A protein surface that mixes acidic and basic side chains with small patches of hydrophobic area is an awkward thing to bind. A partner has to cover the patches while offering the charged groups something in exchange for the water they lose. That is the problem posed by this site on a eukaryotic MIP18 family-like domain-containing protein, approached here with a helical minibinder of 92 residues. All structures and outcomes below come from computation, not measurement.

Target sequence: MELSNPSPEVFERKDTTKRARTRQELGEDVRDAIDALEIFEHVRDVTDPEHPYTLEQLKVVSEDAITVKDKEGIVSVQFTPTVQHCSMATLIGLSLSVKLMQTLPSRFKVDIAVAPGSHTAEAAVNKQLCDKERIAAALENPSLSEMVNNCLKSSYR

Starting binder: PSLEERIEETERRIFEAMRKMSKREFLRRTVEALRKNGYNDAIIRMMRRLMKETFDAKSPEEFVEAIKEHGLRLHSEVFLEMLRAILRELRQ

This is the structural model for those sequences.
Amino acid sequence: MELSNPSPEVFERKDTTKRARTRQELGEDVRDAIDALEIFEHVRDVTDPEHPYTLEQLKVVSEDAITVKDKEGIVSVQFTPTVQHCSMATLIGLSLSVKLMQTLPSRFKVDIAVAPGSHTAEAAVNKQLCDKERIAAALENPSLSEMVNNCLKSSYR
Amino acid sequence: PSLEERIEETERRIFEAMRKMSKREFLRRTVEALRKNGYNDAIIRMMRRLMKETFDAKSPEEFVEAIKEHGLRLHSEVFLEMLRAILRELRQ
Repeated sequence: MELSNPSPEVFERKDTTKRARTRQELGEDVRDAIDALEIFEHVRDVTDPEHPYTLEQLKVVSEDAITVKDKEGIVSVQFTPTVQHCSMATLIGLSLSVKLMQTLPSRFKVDIAVAPGSHTAEAAVNKQLCDKERIAAALENPSLSEMVNNCLKSSYR
Repeated sequence: PSLEERIEETERRIFEAMRKMSKREFLRRTVEALRKNGYNDAIIRMMRRLMKETFDAKSPEEFVEAIKEHGLRLHSEVFLEMLRAILRELRQ
């Protein structure tokens, strides 16, 4: 049993409460648009499949790597595996894809990709993540689906 | 009954309670129910948005359909738990 990165650097969870609260003070008649902070809040507590840490704590996901065009219904997340040869990069991407497809309105097209230059199999991983049919096909594997669910189970609370 | 049937039945019951209160009170109780049950802020905002966007439904069937058309794909035990927490709060 050998981890791709047995001793990852771990970072503190940032406090984003003030920024989120400022937006909520706009009253009930204001359009409640989805932005990069909300997407980050959905994915930050997803756990890494190899380490007992969240994707935020491992800097696999960050707000800066998230783009949202709410009116166009487009969300893009680039993630950075902790090492370039991470064997679990596809599983991380699947977990992010599943989480956002579950928590965003269907009008959103969700684009999950490995950050450019961050992974040795970048093209292959991104091809697997490029559309909903490939993701659905991968999740027909019950072992893979269970692994995804394990990464997500702590990200709702 | 299937998971989908259980979800839809809970949604219908939420509608019956929801129509007896203002939008402001319904959304406040939605947020409170989820917070009491420990859901994180993103989930609470997501569910508040869903409930805000579907509040104007005129029948239980329209409410169920509006939630489905919103496209939230949390067709899971977690979503059912969220709905049941909301329903419990509305009945107080």

Each round makes replacements in the current lead, the best binder so far, and they are carried forward only if the variant outperforms it.

Round 1 combines Asn40→Arg, Met46→Val and Arg49→Pro, and underperforms the starting binder in silico. Arg40 gains a salt bridge to target Asp45, but Val46 no longer reaches target His42, and Pro49 gives up salt bridges to target Asp32 and Glu38. Proline may also distort the binder's third helix, though no single replacement can be blamed.

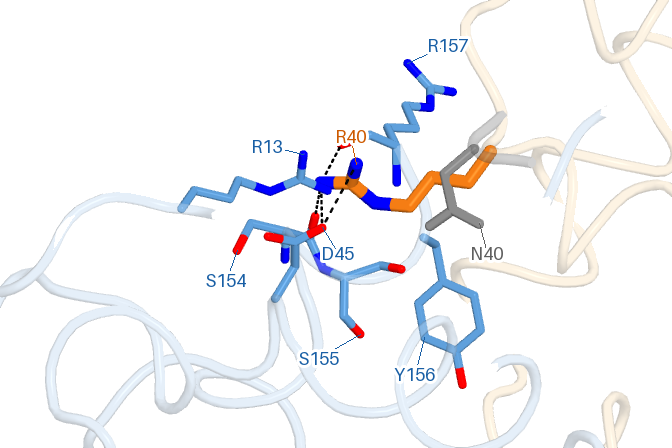
Asn40→Arg near target Asp45, Tyr156 and Arg157, with the old side chain in gray, the new one in orange and target residues in blue. Here and below, any dashes link polar atoms that lie close in one sampled model; the discussion ignores those that don't recur across predictions.

Round 2, with Arg48→Asn and Lys52→Leu, outperforms the start in silico and becomes the current lead. Where Arg48 only grazed target Glu28, Asn48 lies against target Leu26, Gly27 and Val30 and hydrogen-bonds to the Gly27 backbone. Leu52 loses lysine's hydrogen bonds but stays against target Glu28. Together they may fit this stretch of the target more closely.

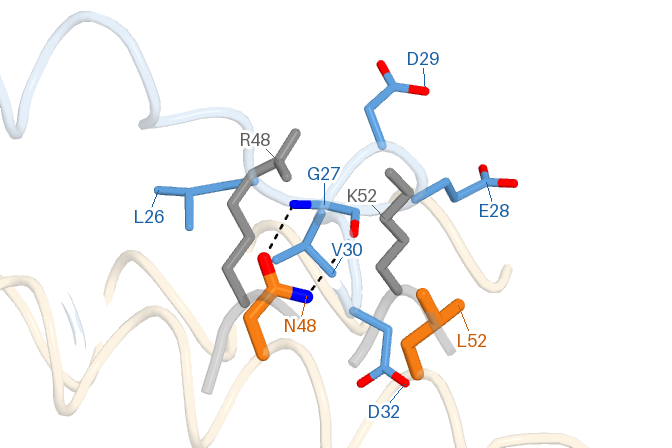
Arg48→Asn and Lys52→Leu beside target Leu26 through Val30.

Round 3 brings Ile44→Tyr, Arg45→Tyr and Gly71→Pro, and underperforms the current lead by a wide margin in silico. No reliable bound arrangement emerges, so the new contacts are unknown. Losing Arg45's salt bridge to target Glu38 could matter, as could the added bulk or the stiffened loop.

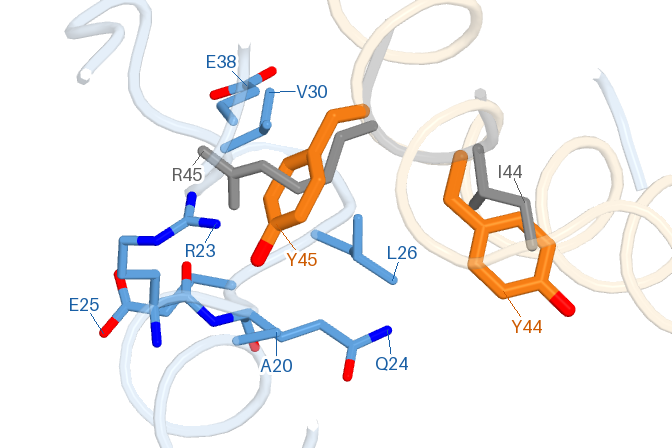
Ile44→Tyr and Arg45→Tyr laid onto the earlier design's pose, near target Arg23, Leu26 and Glu38.

In round 4, His75→Pro alone outperforms the current lead in silico and is kept. Histidine hardly met target Gln102, whereas proline rests against both Gln102 and Tyr156. The binder shifts, and its Asn40 gains hydrogen bonding to the backbone of target Arg157. Proline's rigid ring plausibly steadies this binder loop while supplying a compact nonpolar surface.

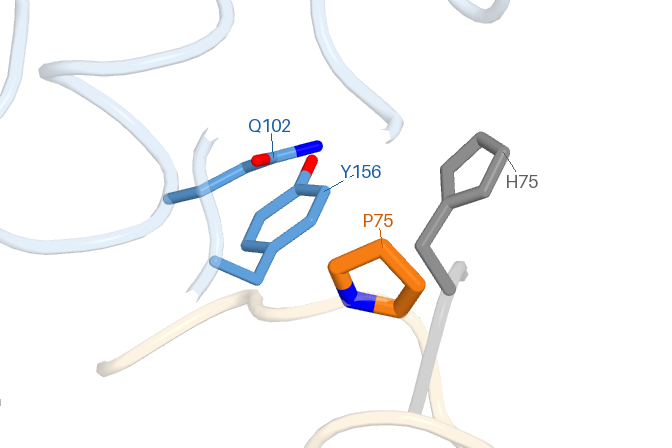
His75→Pro with target Gln102 and Tyr156, the old binder laid onto the new pose.

Round 5 introduces Arg24→Lys, Asn37→Asp and Ile43→His. In silico the trio outperforms the current lead, and all three carry forward. Lys24 drops a salt bridge to target Glu28, and Asp37 retains a backbone hydrogen bond to target Arg157. His43 stays against target Tyr156, as isoleucine did, while also meeting target His42 and hydrogen-bonding to Lys99 and the Arg157 backbone. A ring that both packs and hydrogen-bonds is a likely contributor, but it is not tested alone.

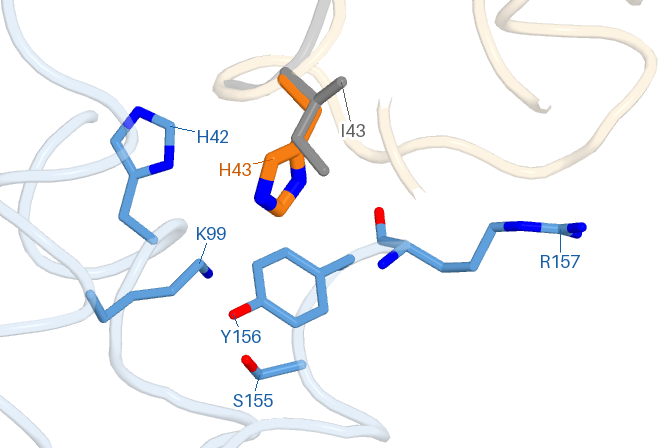
Ile43→His among target His42, Lys99, Tyr156 and Arg157.

Round 6 tries Arg73→Tyr, which runs about level with the current lead in silico and is not adopted. Arginine's contacts with target Met101 disappear, but the main-chain hydrogen bond with target Gln102 survives, suggesting that the backbone matters more here than the side chain.

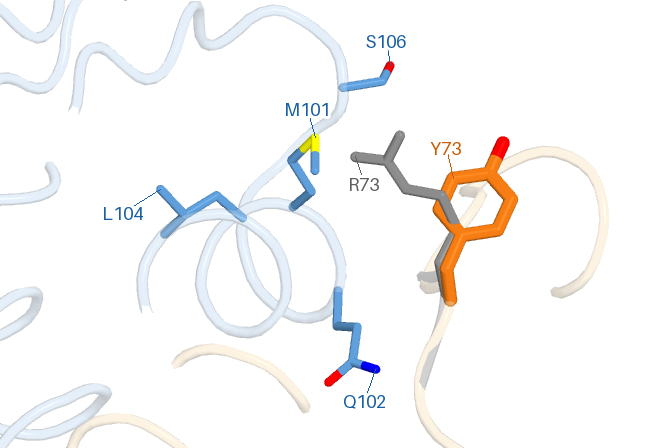
Arg73→Tyr beside target Met101 and Gln102.

With Lys24→Leu, Met46→Thr and Glu81→Trp, round 7 underperforms heavily in silico. The variant cannot be placed on the target with confidence. Lys24 had no lasting contact to lose, so suspicion falls more on Met46, which lay against target His42 and Thr103, and Glu81, which paired with target Arg157.

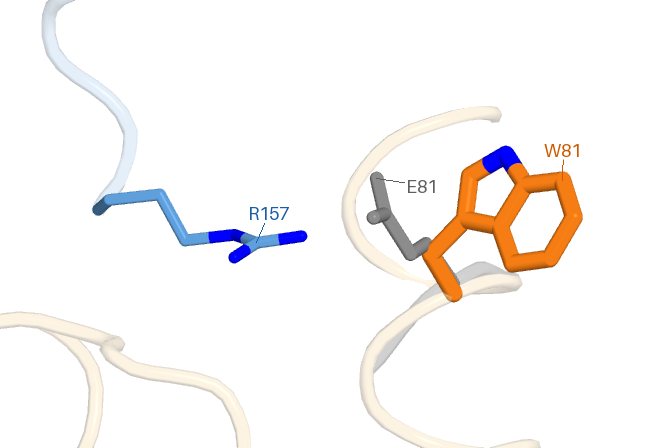
Glu81→Trp near target Arg157, the variant laid onto the earlier design's pose.

Round 8 tests Asp41→Leu and roughly matches the current lead in silico, so aspartate stays. Leucine removes a negative charge near target Glu41 and extends the packing from target Ala20 to Arg21, Leu37 and Glu41. These contacts look favorable and do not explain the lack of gain.

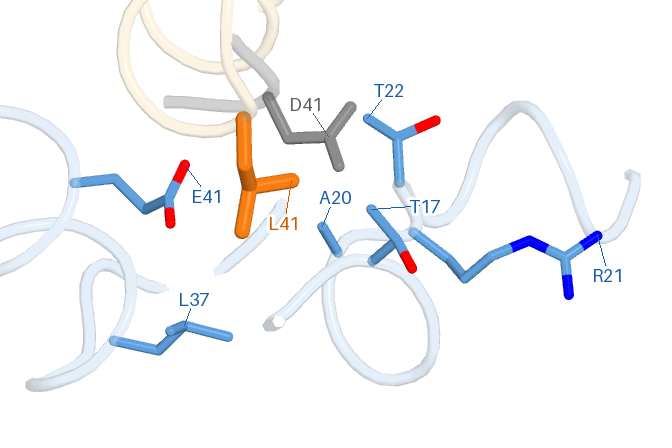
Asp41→Leu among target Ala20, Arg21, Leu37 and Glu41.

Round 9 pairs Asp37→Asn with Leu74→Lys, and the variant sharply underperforms in silico. Asn37 is left with little contact to target Arg157. Leu74 sat against target Gln102 and Tyr156, but lysine leaves the tyrosine and lies along target Met101 and Gln102. Losing nonpolar cover on the aromatic ring is a plausible cost, though the two replacements are not separated here.

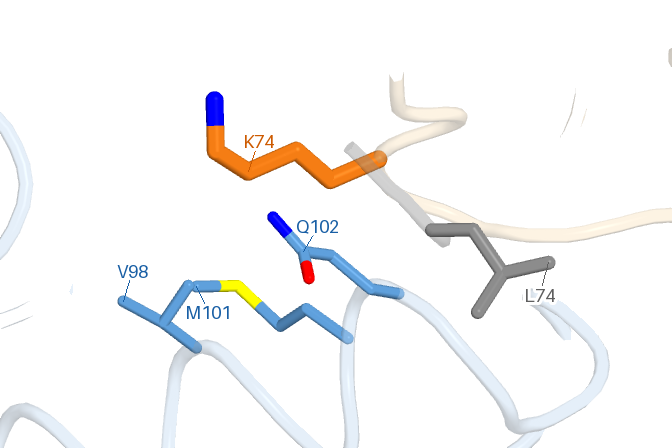
Leu74→Lys with target Val98, Met101 and Gln102, the old binder laid onto the new pose.

Ile44→Val joins Arg73→Tyr in round 10, for an approximate tie in silico that leaves the current lead in place. Val44 picks up a contact with target Leu26, while Tyr73 again leaves target Met101 and keeps its backbone bond to Gln102. Neither change appears to count for much.

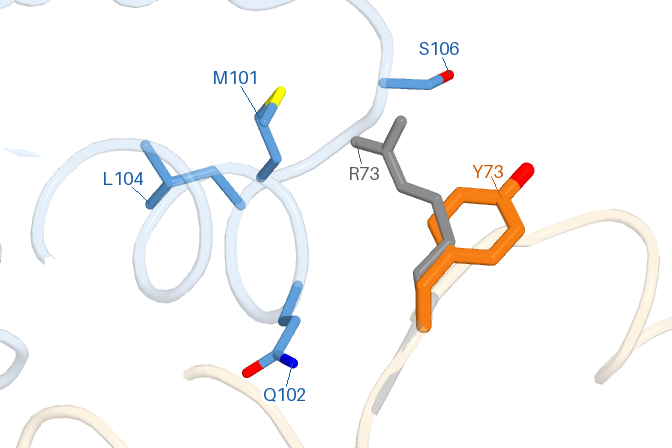
Arg73→Tyr near target Met101, Gln102 and Leu104.

Round 11 makes the single replacement Tyr39→Asp, which underperforms in silico. From a binder loop, the tyrosine lay against target Tyr156 and Arg157, and aspartate scarcely reaches either. An acid near an arginine sounds attractive, but a broad ring seems more useful here than a short, oppositely charged side chain.

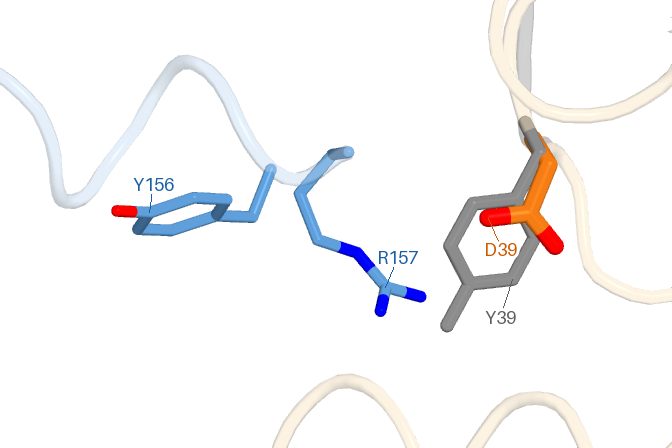
Tyr39→Asp beside target Tyr156 and Arg157.

Round 12 combines Leu27→Pro, Tyr39→Asn and Leu72→Phe, and it too underperforms in silico. Both leucines were marginal to the interface, whereas Asn39 loses most of tyrosine's contact with target Tyr156 and Arg157. That echoes the previous round, although proline in the binder's second helix may add its own penalty.

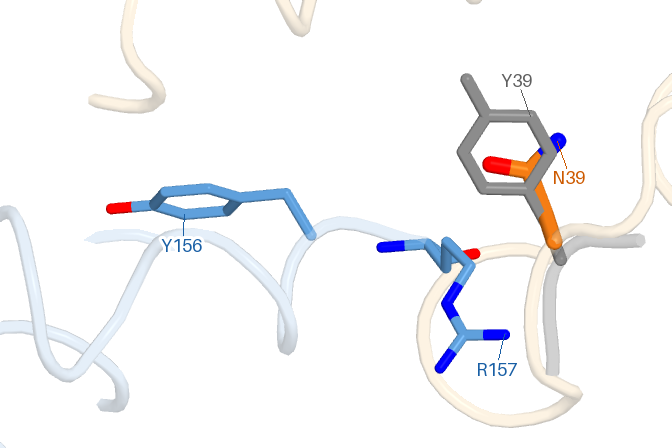
Tyr39→Asn beside target Tyr156 and Arg157.

In round 13, Asp37→Pro and Ile44→Val make little difference in silico and are set aside. Pro37 preserves the backbone hydrogen bond to target Arg157, which suggests the acidic side chain is dispensable. Val44, like the isoleucine before it, finds no consistent partner this time.

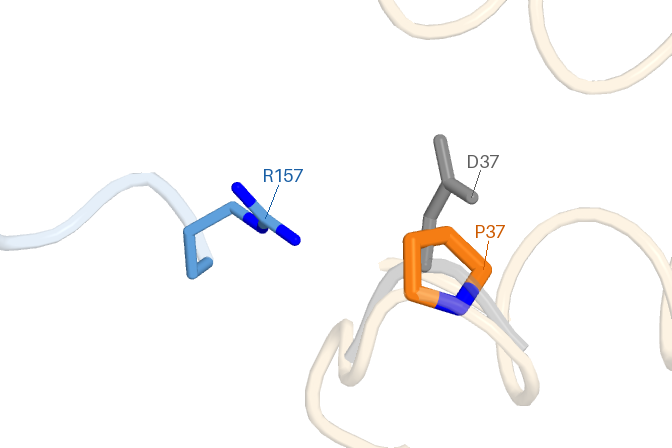
Asp37→Pro next to target Arg157.

Round 14 applies Tyr39→Trp, Arg49→Met and Val78→Arg, and greatly underperforms in silico. Trp39 still covers target Tyr156 and Arg157. Met49, however, trades a salt bridge to target Glu38 and packing with Ile34 for contact with target Arg31, while Arg78 puts a charge where valine met target Tyr156. Either could be costly, and the larger ring is not cleared.

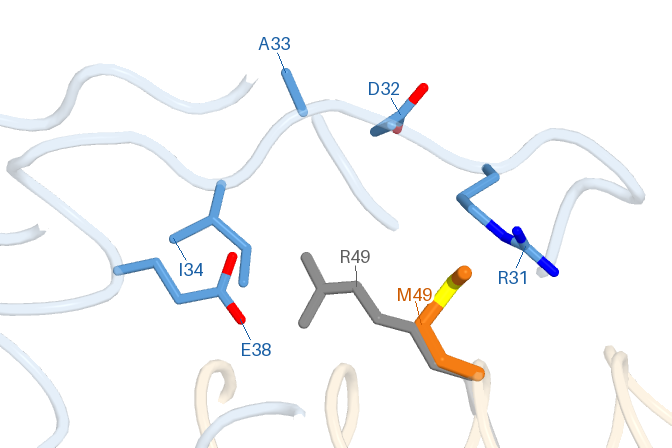
Arg49→Met among target Arg31, Asp32, Ile34 and Glu38.

Lys23→His, in round 15, performs on a par with the current lead in silico and is not kept. Lysine only brushed target Asp29 and histidine makes no persistent contact, as suits a position on the fringe of the interface.

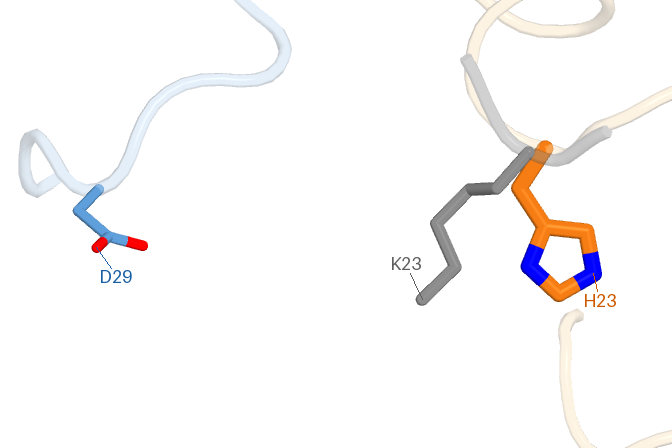
Lys23→His near target Asp29.

Round 16 couples Met46→Phe with Arg73→Tyr and underperforms by a large margin in silico. Phe46 keeps contact with target Thr103 but loses His42, and Tyr73 now lies against target Met101 and Lys132. Since Arg73→Tyr was neutral alone, phenylalanine is the likelier cause: its rigid ring may not fit where flexible methionine does.

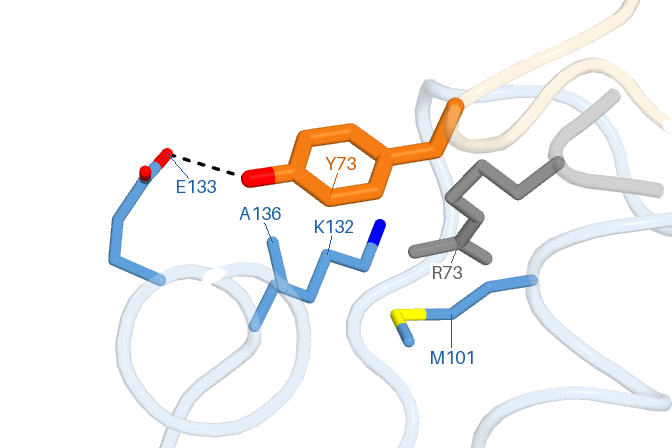
Arg73→Tyr with target Met101 and Lys132, the old binder laid onto the new pose.

Round 17 brings together Asn48→Arg, Leu72→Pro and Ala85→Asp, and comes out about even in silico, so the current lead stands. By now Asn48 has no lasting partner, and arginine only skims target Leu26 and Glu28. Pro72 is as marginal near target Gln102 as leucine was, and neither residue at binder position 85 holds a contact. All three positions seem peripheral in this pose.

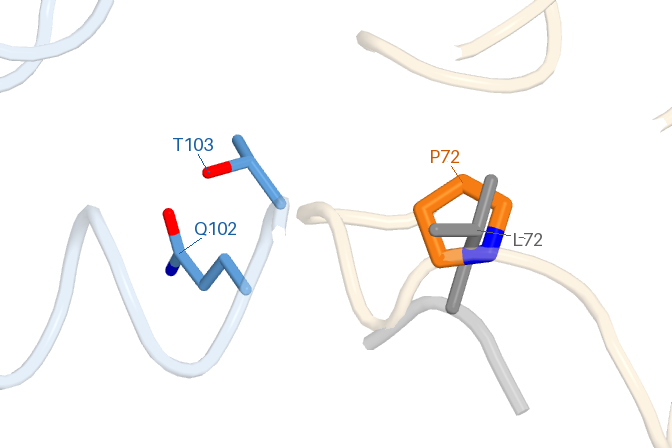
Leu72→Pro near target Gln102 and Thr103.

Round 18 makes only Leu74→Asn, and the result strongly underperforms in silico. Asparagine gives up leucine's packing against target Gln102 and Tyr156 in favor of target Met101, and binder Tyr39 also loses Tyr156. New hydrogen bonds elsewhere do not compensate. As with lysine at this position, a polar side chain appears to loosen the cluster around the target's tyrosine.

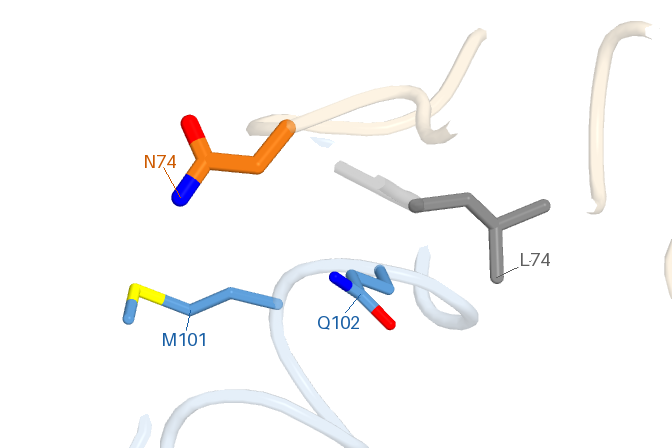
Leu74→Asn with target Met101 and Gln102, the old binder laid onto the new pose.

The best design overall is the lead from round 5, which carries Arg24→Lys, Asn37→Asp, Ile43→His, Arg48→Asn, Lys52→Leu and His75→Pro. It far outperforms the starting binder in silico, and its interface is predicted with confidence.

Final binder: PSLEERIEETERRIFEAMRKMSKKEFLRRTVEALRKDGYNDAHIRMMNRLMLETFDAKSPEEFVEAIKEHGLRLPSEVFLEMLRAILRELRQ

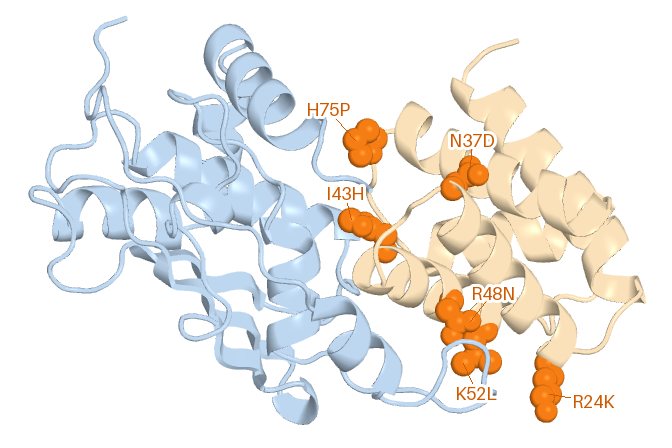
The whole final complex, with the target in pale blue, the binder in pale orange and the side chains that differ from the start as orange spheres.

The predictions favor a binder that encloses target Tyr156 and Arg157. The clearest evidence, from single replacements, supports an aromatic ring at binder position 39, a nonpolar leucine at 74 and a compact proline at 75. Binder His43 and Val78 complete the cover on the tyrosine, and binder Glu81 pairs with the arginine. Along the binder's third helix, the predictions favor a flexible methionine at 46 against target His42 and Thr103, and arginines at 45 and 49 facing target Asp32 and Glu38. These further preferences are less certain, because each position changes only alongside others.

Binder positions 23, 41 and 73 tolerate the single replacements tried. What the predictions argue against is a short polar side chain at 39 or a polar one at 74, and, more tentatively, a branched or aromatic residue at 46, a charge at 78, or the loss of the salt bridges made by 45, 49 and 81.